Scientist: The target is a phosphopantetheine attachment site from Actinomycetes, and the binder is an antibody Fv. How does the starting design sit on it?

Target: MSTTKTVPEFLTAFLRARCPDIDSVGPDDDLVDTGVLNSMHFVELLYLIEAELGTEISLDEVSTDDFRTVSRITRRFFTPGHGLGATAKE

Starting design: VH: QVQLVQSGAEVKKPGSSVKVSCKASGGTSGKSLIHWVRQAPGQGLEWMGEILPKKGLTDYNQRFKGRVTITADESTSTAYMELSSLRSEDTAVYYCARTSSNSISFALPIWGQGTLVTVSS VL: DIVMTQTPLSLSVTPGQPASISCRSSQSLVLSNGIIFLHWYLQKPGQSPQLLIYEASKRFSGVPDRFSGSGSGTDFTLKISRVEAEDVGVYYCMQSIESPFTFGQGTKLEIK

A model of the two together, with the target as the first chain:
Amino acid sequence: MSTTKTVPEFLTAFLRARCPDIDSVGPDDDLVDTGVLNSMHFVELLYLIEAELGTEISLDEVSTDDFRTVSRITRRFFTPGHGLGATAKE
Amino acid sequence: QVQLVQSGAEVKKPGSSVKVSCKASGGTSGKSLIHWVRQAPGQGLEWMGEILPKKGLTDYNQRFKGRVTITADESTSTAYMELSSLRSEDTAVYYCARTSSNSISFALPIWGQGTLVTVSS
Amino acid sequence: DIVMTQTPLSLSVTPGQPASISCRSSQSLVLSNGIIFLHWYLQKPGQSPQLLIYEASKRFSGVPDRFSGSGSGTDFTLKISRVEAEDVGVYYCMQSIESPFTFGQGTKLEIK
Repeated sequence: MSTTKTVPEFLTAFLRARCPDIDSVGPDDDLVDTGVLNSMHFVELLYLIEAELGTEISLDEVSTDDFRTVSRITRRFFTPGHGLGATAKE
Repeated sequence: QVQLVQSGAEVKKPGSSVKVSCKASGGTSGKSLIHWVRQAPGQGLEWMGEILPKKGLTDYNQRFKGRVTITADESTSTAYMELSSLRSEDTAVYYCARTSSNSISFALPIWGQGTLVTVSS
Repeated sequence: DIVMTQTPLSLSVTPGQPASISCRSSQSLVLSNGIIFLHWYLQKPGQSPQLLIYEASKRFSGVPDRFSGSGSGTDFTLKISRVEAEDVGVYYCMQSIESPFTFGQGTKLEIK
């Protein structure tokens, strides 16, 4: 019986499609420095997040640091209460 | 309608560098990628690399490793491609092209007019 | 790098007759999410390339319905049901599934 996952299913599918070594990617591994998120994949991921949330994301509202790890992506976009981090502050 | 307008033709000597500009007019979605593609006379199309202008993230064809640098200036909506250590075989038309802001398949619906770079030895 | 192979490399067609161009990739262009990363462009003489078909089968805005695309995996086809004089040029397939993006060699279409 599978356990409840904290990582959204679409994010797991995206990483599986784009990273051949996905089984070795932990929630805190750096996706940008390792090359998993290049310019193309960053944009692809943004569109997938927008589709999941049903809302448009402005690049002015996010930083590349928000996407560096699976944990950060999940906290920024998919945590109840939308993690009140400094980058979201007006 | 978005248009891409490139800088004019250039004649260069071997060993020098060239920097071609590509200005996007019209719509301003920051999610579009700017690509650079070249075409030698009578030849096919060769992808050189791309940039996400809003974040400065790049990706390059390793065939050009160390010779191509792609940059962008958000304030002027202009991307640049610089090719160094020019050789006669770098004589080509250089195109910029742009993805749609709503496409995840990275098709290139919008192309600049092309910039002829002639490297004469 | 993914090798894209077009056939034929040259095609001479009587106006009003159909034309068909094949593109084969060295690897699948379909990701597990179902998206097909294969696109067709036409470069008319003296012009920049223009997008005709994206994602194997979707016509880009303003492209006449005599152009159609099909295929999946590694084998793709562009068809023109009735060739017209303005269809002259070089047709390219392109994959965008992974870097570097690569093009087929081109298929030159001529009238006669």

Colleague: All structures and binding outcomes here are computed, not measured. Numbering runs sequentially along each chain, and binder residues are labelled heavy or light.

The heavy chain makes most of the contact. Heavy L33, L52, L57, I104 and F106 cover a largely hydrophobic helical face running from target S39 to Y47, while heavy K31, K54 and K55 reach the region around target L59. Light F101 rests on target M40, and light L31 on target A17.

Scientist: Does heavy S101R impair binding in the first round?

Colleague: No, predicted binding is left intact. The serine's backbone hydrogen-bonds to target Y47, whereas the arginine finds no lasting partner, and heavy K31 also slips off that tyrosine. Those contacts appear dispensable. The starting design remains the parent sequence, the best so far.

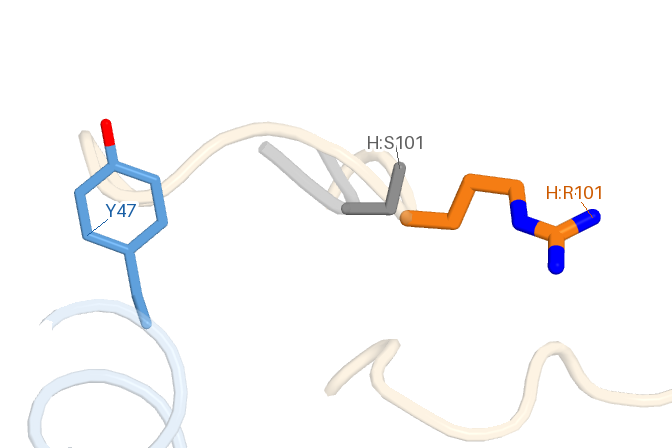
Heavy S101R beside target Y47, with the old side chain in gray, the new one in orange and the target in blue. Here and below, any dashes link polar atoms that lie close in one sampled model; a bond that most other predictions lack is treated as absent in the text.

Scientist: Does heavy K54M + light S32L weaken or strengthen the grip?

Colleague: Neither, the modelled grip is essentially unchanged. Heavy M54 still lies against target L59 but gives up the salt bridge to target D60. Light S32 grazes target A13 and A17, and leucine settles on nothing there. Neither mutation is kept.

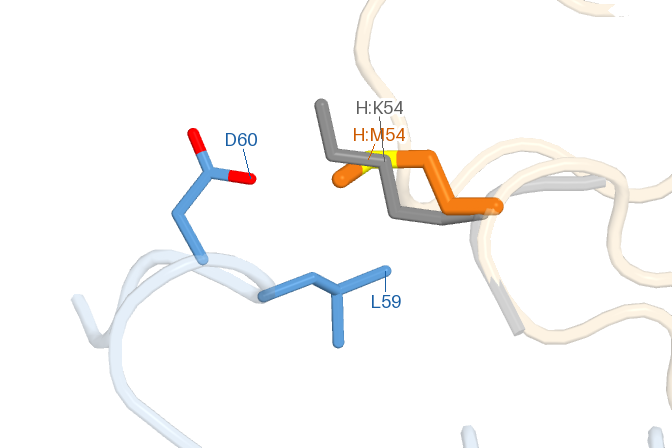
Heavy K54M with target L59 and D60.

Scientist: Would the heavy I104M variant be a stronger or a weaker candidate?

Colleague: Stronger, by prediction. In CDR-H3, isoleucine contacts target Y47, while methionine reaches target L48 as well. Its longer, flexible side chain probably covers this hydrophobic patch better. The mutation joins the parent sequence.

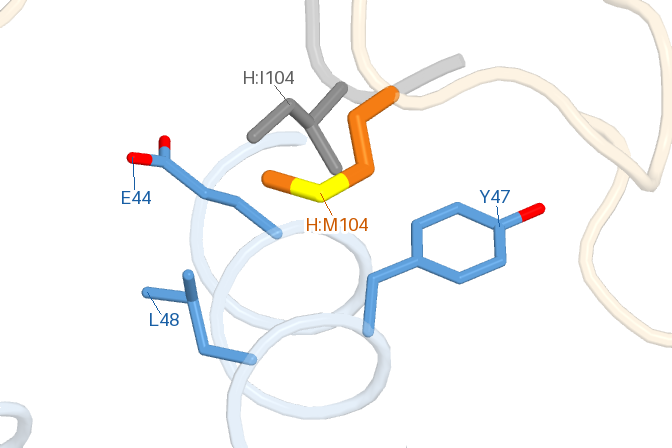
Heavy I104M with target E44, Y47 and L48.

Scientist: Does heavy L33Y + heavy E50N bind more tightly than that parent sequence?

Colleague: No, computed binding is weaker. The tyrosine adds a hydrogen bond to the backbone of target S39. The asparagine still bonds to that serine but loses the glutamate's bond to the backbone of target M40. Heavy F106 also comes away from target V43 and E44. Crowding by the tyrosine is plausible, but either mutation could be responsible, and both are dropped.

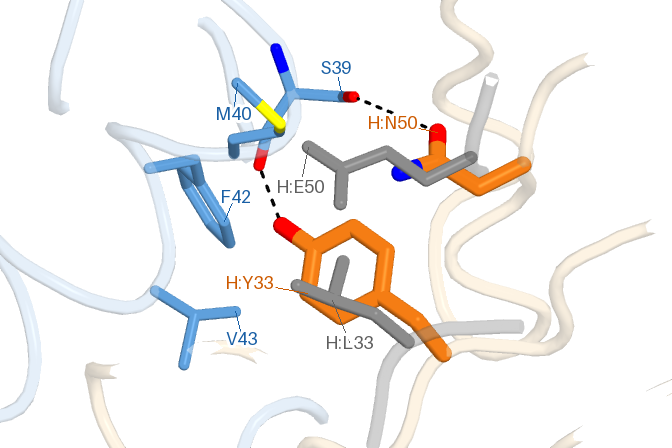
Heavy L33Y + heavy E50N with target S39, M40, F42 and V43.

Scientist: What consequence does heavy F106V + light L31Q have?

Colleague: Predicted binding becomes weaker, so the parent sequence stands. The phenylalanine spans target M40, V43 and E44, and valine holds none of them, presumably for lack of reach. Light position 31 is marginal before and after. Heavy M104 also loses target L48, and light I97 its bond to target R18.

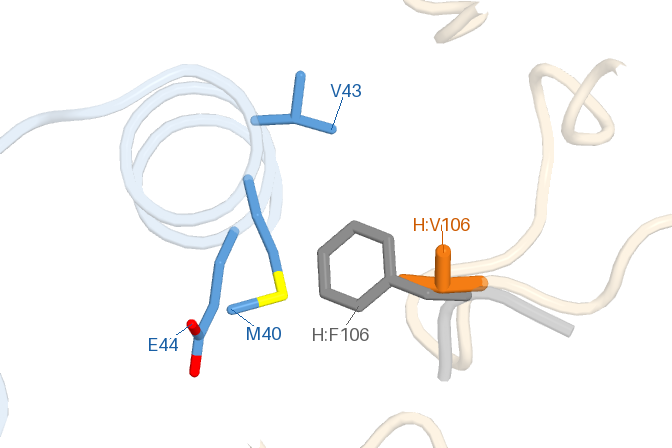
Heavy F106V with target M40, V43 and E44.

Scientist: Does heavy S103F + light I97W impair binding?

Colleague: Yes, modelled binding is impaired, and neither is kept. Heavy S103 only brushes target Y47, and phenylalanine makes no stable contact. Light position 97 bonds to target R18 through its own backbone with either side chain. The contacts do not explain the loss.

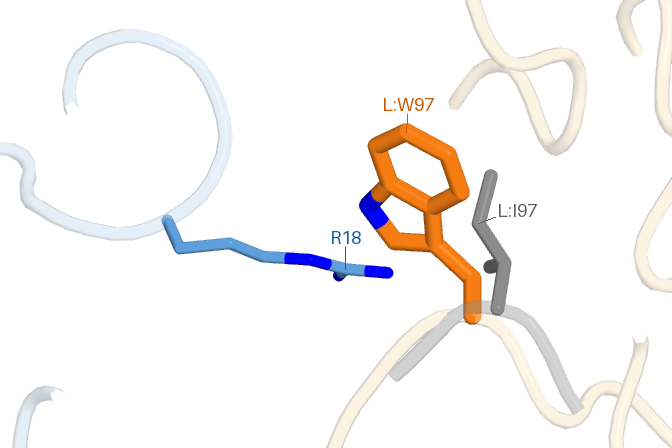
Light I97W with target R18.

Scientist: Is the grip weakened or strengthened by heavy K31V + light S96V?

Colleague: Neither, it is predicted to be about the same. Heavy V31 stays against target Y47 and L59 but loses the lysine's contact with target L46, its salt bridges to target E50 and E56, and its bond to the backbone of target I57. Light position 96 skims target M40 either way. The salt bridges seem less important than they look. The parent sequence is retained.

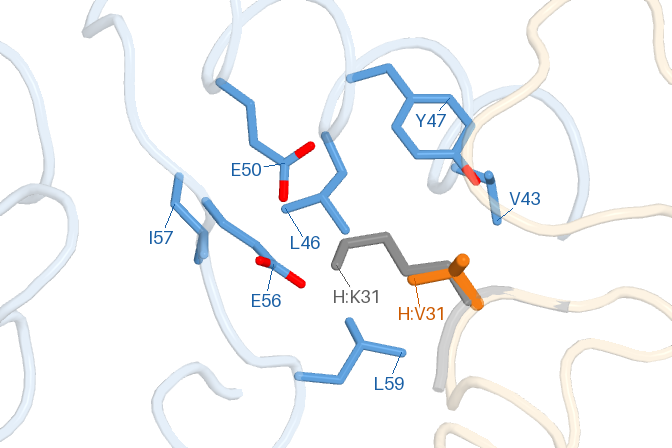
Heavy K31V with target L46, Y47, E50, E56, I57 and L59.

Scientist: Would heavy K55F + light S32Y make a stronger or a weaker candidate?

Colleague: Stronger, the prediction suggests, and both are carried forward. In CDR-H2, heavy F55 trades the lysine's bonds to the target backbone for broader packing across target F42, L59, V62, S63 and T64. In CDR-L1, where serine has no stable contact, light Y32 lies against target F14, A17 and L48 and hydrogen-bonds to target E44. Both rings probably bury more surface, but their contributions cannot be separated.

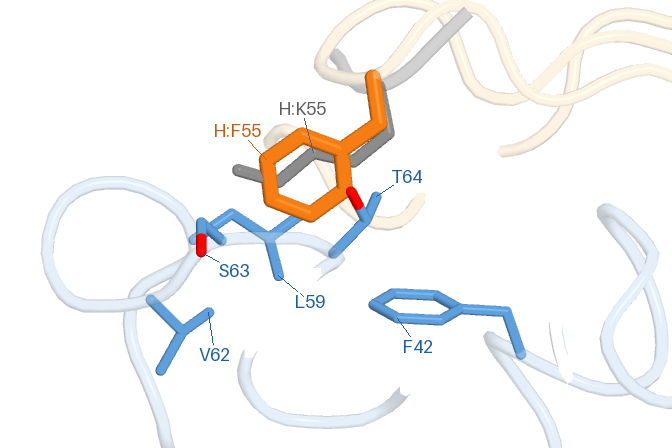
Heavy K55F with target F42, L59, V62, S63 and T64.

Scientist: Does light F37Y + light F101H bind more tightly than the updated parent sequence?

Colleague: Yes, it is computed to bind more tightly, and both are adopted. Light position 37 has no persistent target contact with either ring, and light H101 rests on target M40 as phenylalanine does. Elsewhere, heavy L33 gains target M40 and heavy L52 regains target L59. The benefit may be indirect, since contacts at the mutated positions do not account for it.

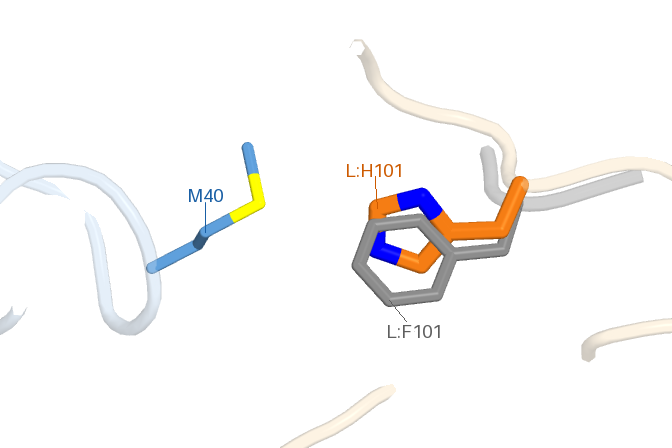
Light F101H with target M40.

Scientist: What does light Y37W do to binding?

Colleague: Essentially nothing, by prediction. The larger ring just reaches target R18 and E44, and light L31 picks up target A17, apparently too little to matter. Light Y37 stays.

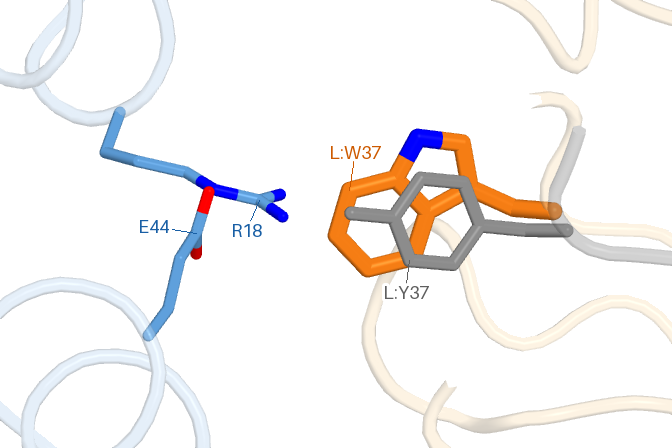
Light Y37W with target R18 and E44.

Scientist: Does heavy L33Y + heavy T58V impair binding?

Colleague: Yes, predicted binding is severely impaired. The tyrosine bonds to the backbone of target S39 and V43 but loses the leucine's contact with target M40. Heavy position 58 remains peripheral. Heavy L52 leaves target V43 and L59, and heavy D59 loses its bond to target N38. Both rounds with heavy Y33 disturb other contacts, suggesting it is too bulky, though it is never tried alone. The pair is discarded.

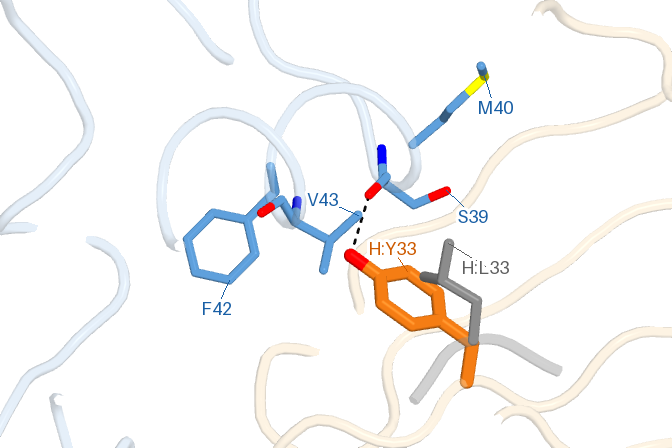
Heavy L33Y with target S39, M40, F42 and V43.

Scientist: Does heavy L57F + heavy F106R weaken or strengthen the grip?

Colleague: It weakens the modelled grip, so neither is adopted. Heavy F57 keeps target S39 and F42 and adds target V32 and T64. Heavy R106 keeps target M40 and forms a salt bridge with target E44, but loses target V43. Heavy L52 and M104 shed packing too. The new charge pair may be a poor substitute for hydrophobic coverage.

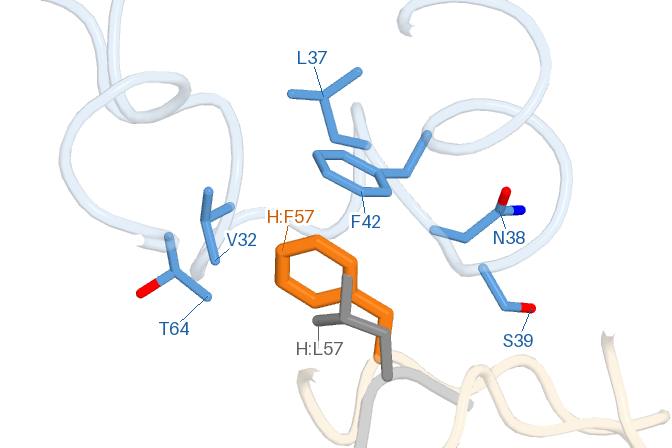
Heavy L57F with target V32, S39, F42 and T64.

Scientist: Would light E98Q be a stronger or a weaker candidate?

Colleague: Neither, it is predicted to be equivalent. Both side chains sit at the fringe of target R18 and M40, so this CDR-L3 charge seems to matter little. The parent sequence is unchanged.

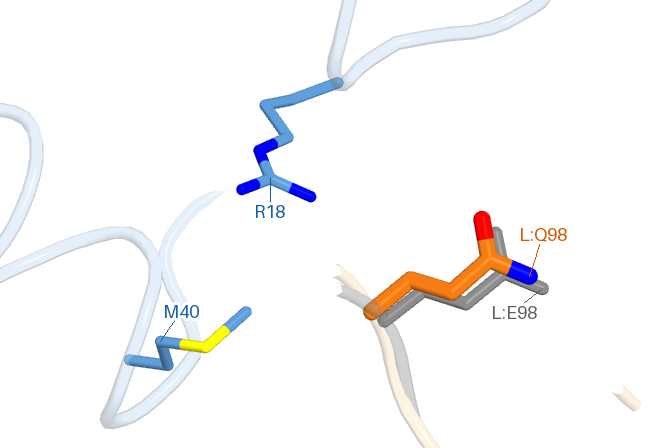
Light E98Q with target R18 and M40.

Scientist: Does heavy E50S + heavy F55H bind more tightly than the parent sequence?

Colleague: No, binding is expected to be weaker, and the pair is dropped. Histidine keeps the phenylalanine's partners and adds bonds to the backbone of target L59 and V62. Serine still bonds to target S39, but loses the glutamate's packing there and its bond to the backbone of target M40. Asparagine loses that bond too, so reach may matter at heavy position 50, although the more polar histidine could also carry a cost.

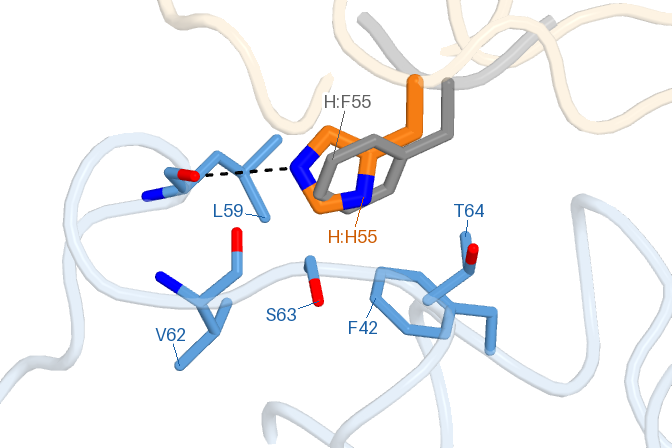
Heavy F55H with target F42, L59, V62, S63 and T64.

Scientist: What consequence does heavy L57T + light H101M have?

Colleague: Computed binding becomes far weaker. The leucine sits against target S39 and F42, which the smaller threonine hardly reaches. Light M101 still contacts target M40, while light Y32 loses target L48. Reduced cover over target F42 is a plausible cause, but losing the histidine may contribute. Neither is kept.

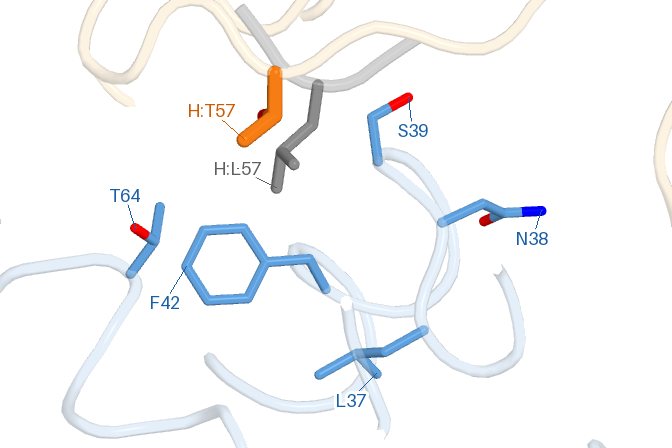
Heavy L57T with target S39, F42 and T64.

Scientist: Does heavy K31E + heavy F106I impair binding?

Colleague: Yes, it is predicted to, and both are rejected. Of the lysine's partners, glutamate keeps only target L59, and it puts a negative charge near target D60. Isoleucine holds target M40 but not target V43 or E44. Repulsion, lost packing or both could explain the result.

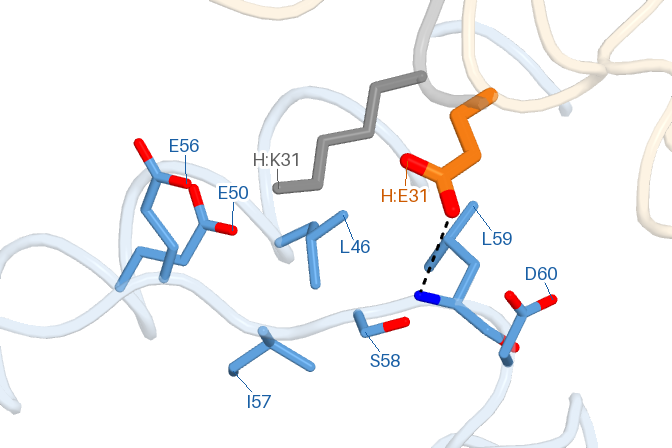
Heavy K31E with target E50, E56, L59 and D60.

Scientist: Which design comes out best overall?

Colleague: The one carrying heavy K55F + heavy I104M + light S32Y + light F37Y + light F101H. It is predicted to bind far better than the start, with a confidently modelled interface.

Final design: VH: QVQLVQSGAEVKKPGSSVKVSCKASGGTSGKSLIHWVRQAPGQGLEWMGEILPKFGLTDYNQRFKGRVTITADESTSTAYMELSSLRSEDTAVYYCARTSSNSMSFALPIWGQGTLVTVSS VL: DIVMTQTPLSLSVTPGQPASISCRSSQSLVLYNGIIYLHWYLQKPGQSPQLLIYEASKRFSGVPDRFSGSGSGTDFTLKISRVEAEDVGVYYCMQSIESPHTFGQGTKLEIK

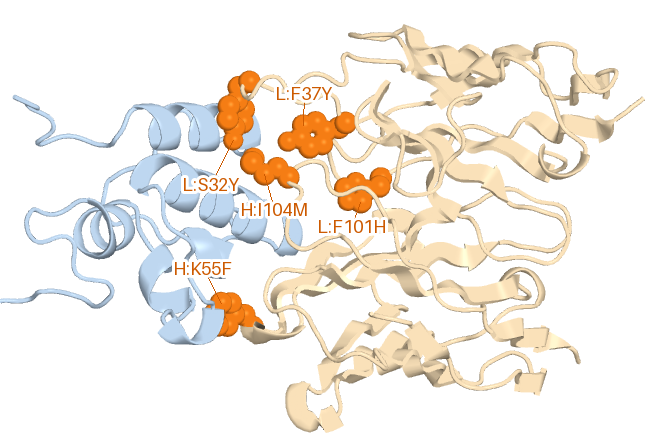
The whole final complex, with the target pale blue, the binder pale orange and side chains that differ from the start as orange spheres.

Scientist: What does this target want from a binder?

Colleague: The predictions favor broad hydrophobic cover of its helical face: phenylalanine at heavy 106 over target M40, V43 and E44, methionine at heavy 104 over target Y47 and L48, and leucines at heavy 33, 52 and 57 around target F42 and V43. They favor aromatic rings on the flanks, with heavy F55 toward target L59 to T64 and light Y32 toward target F14, A17 and L48. Light Y37 and H101 are favored as a pair, and heavy E50 supplies hydrogen bonds at target S39 and M40.

They disfavor variants with tyrosine at heavy 33, shorter side chains at heavy 50 or 57, no ring at heavy 106, or an acid at heavy 31, though all of that evidence comes from paired mutations. Extra hydrogen bonds or salt bridges do not appear to pay when the surrounding packing is lost.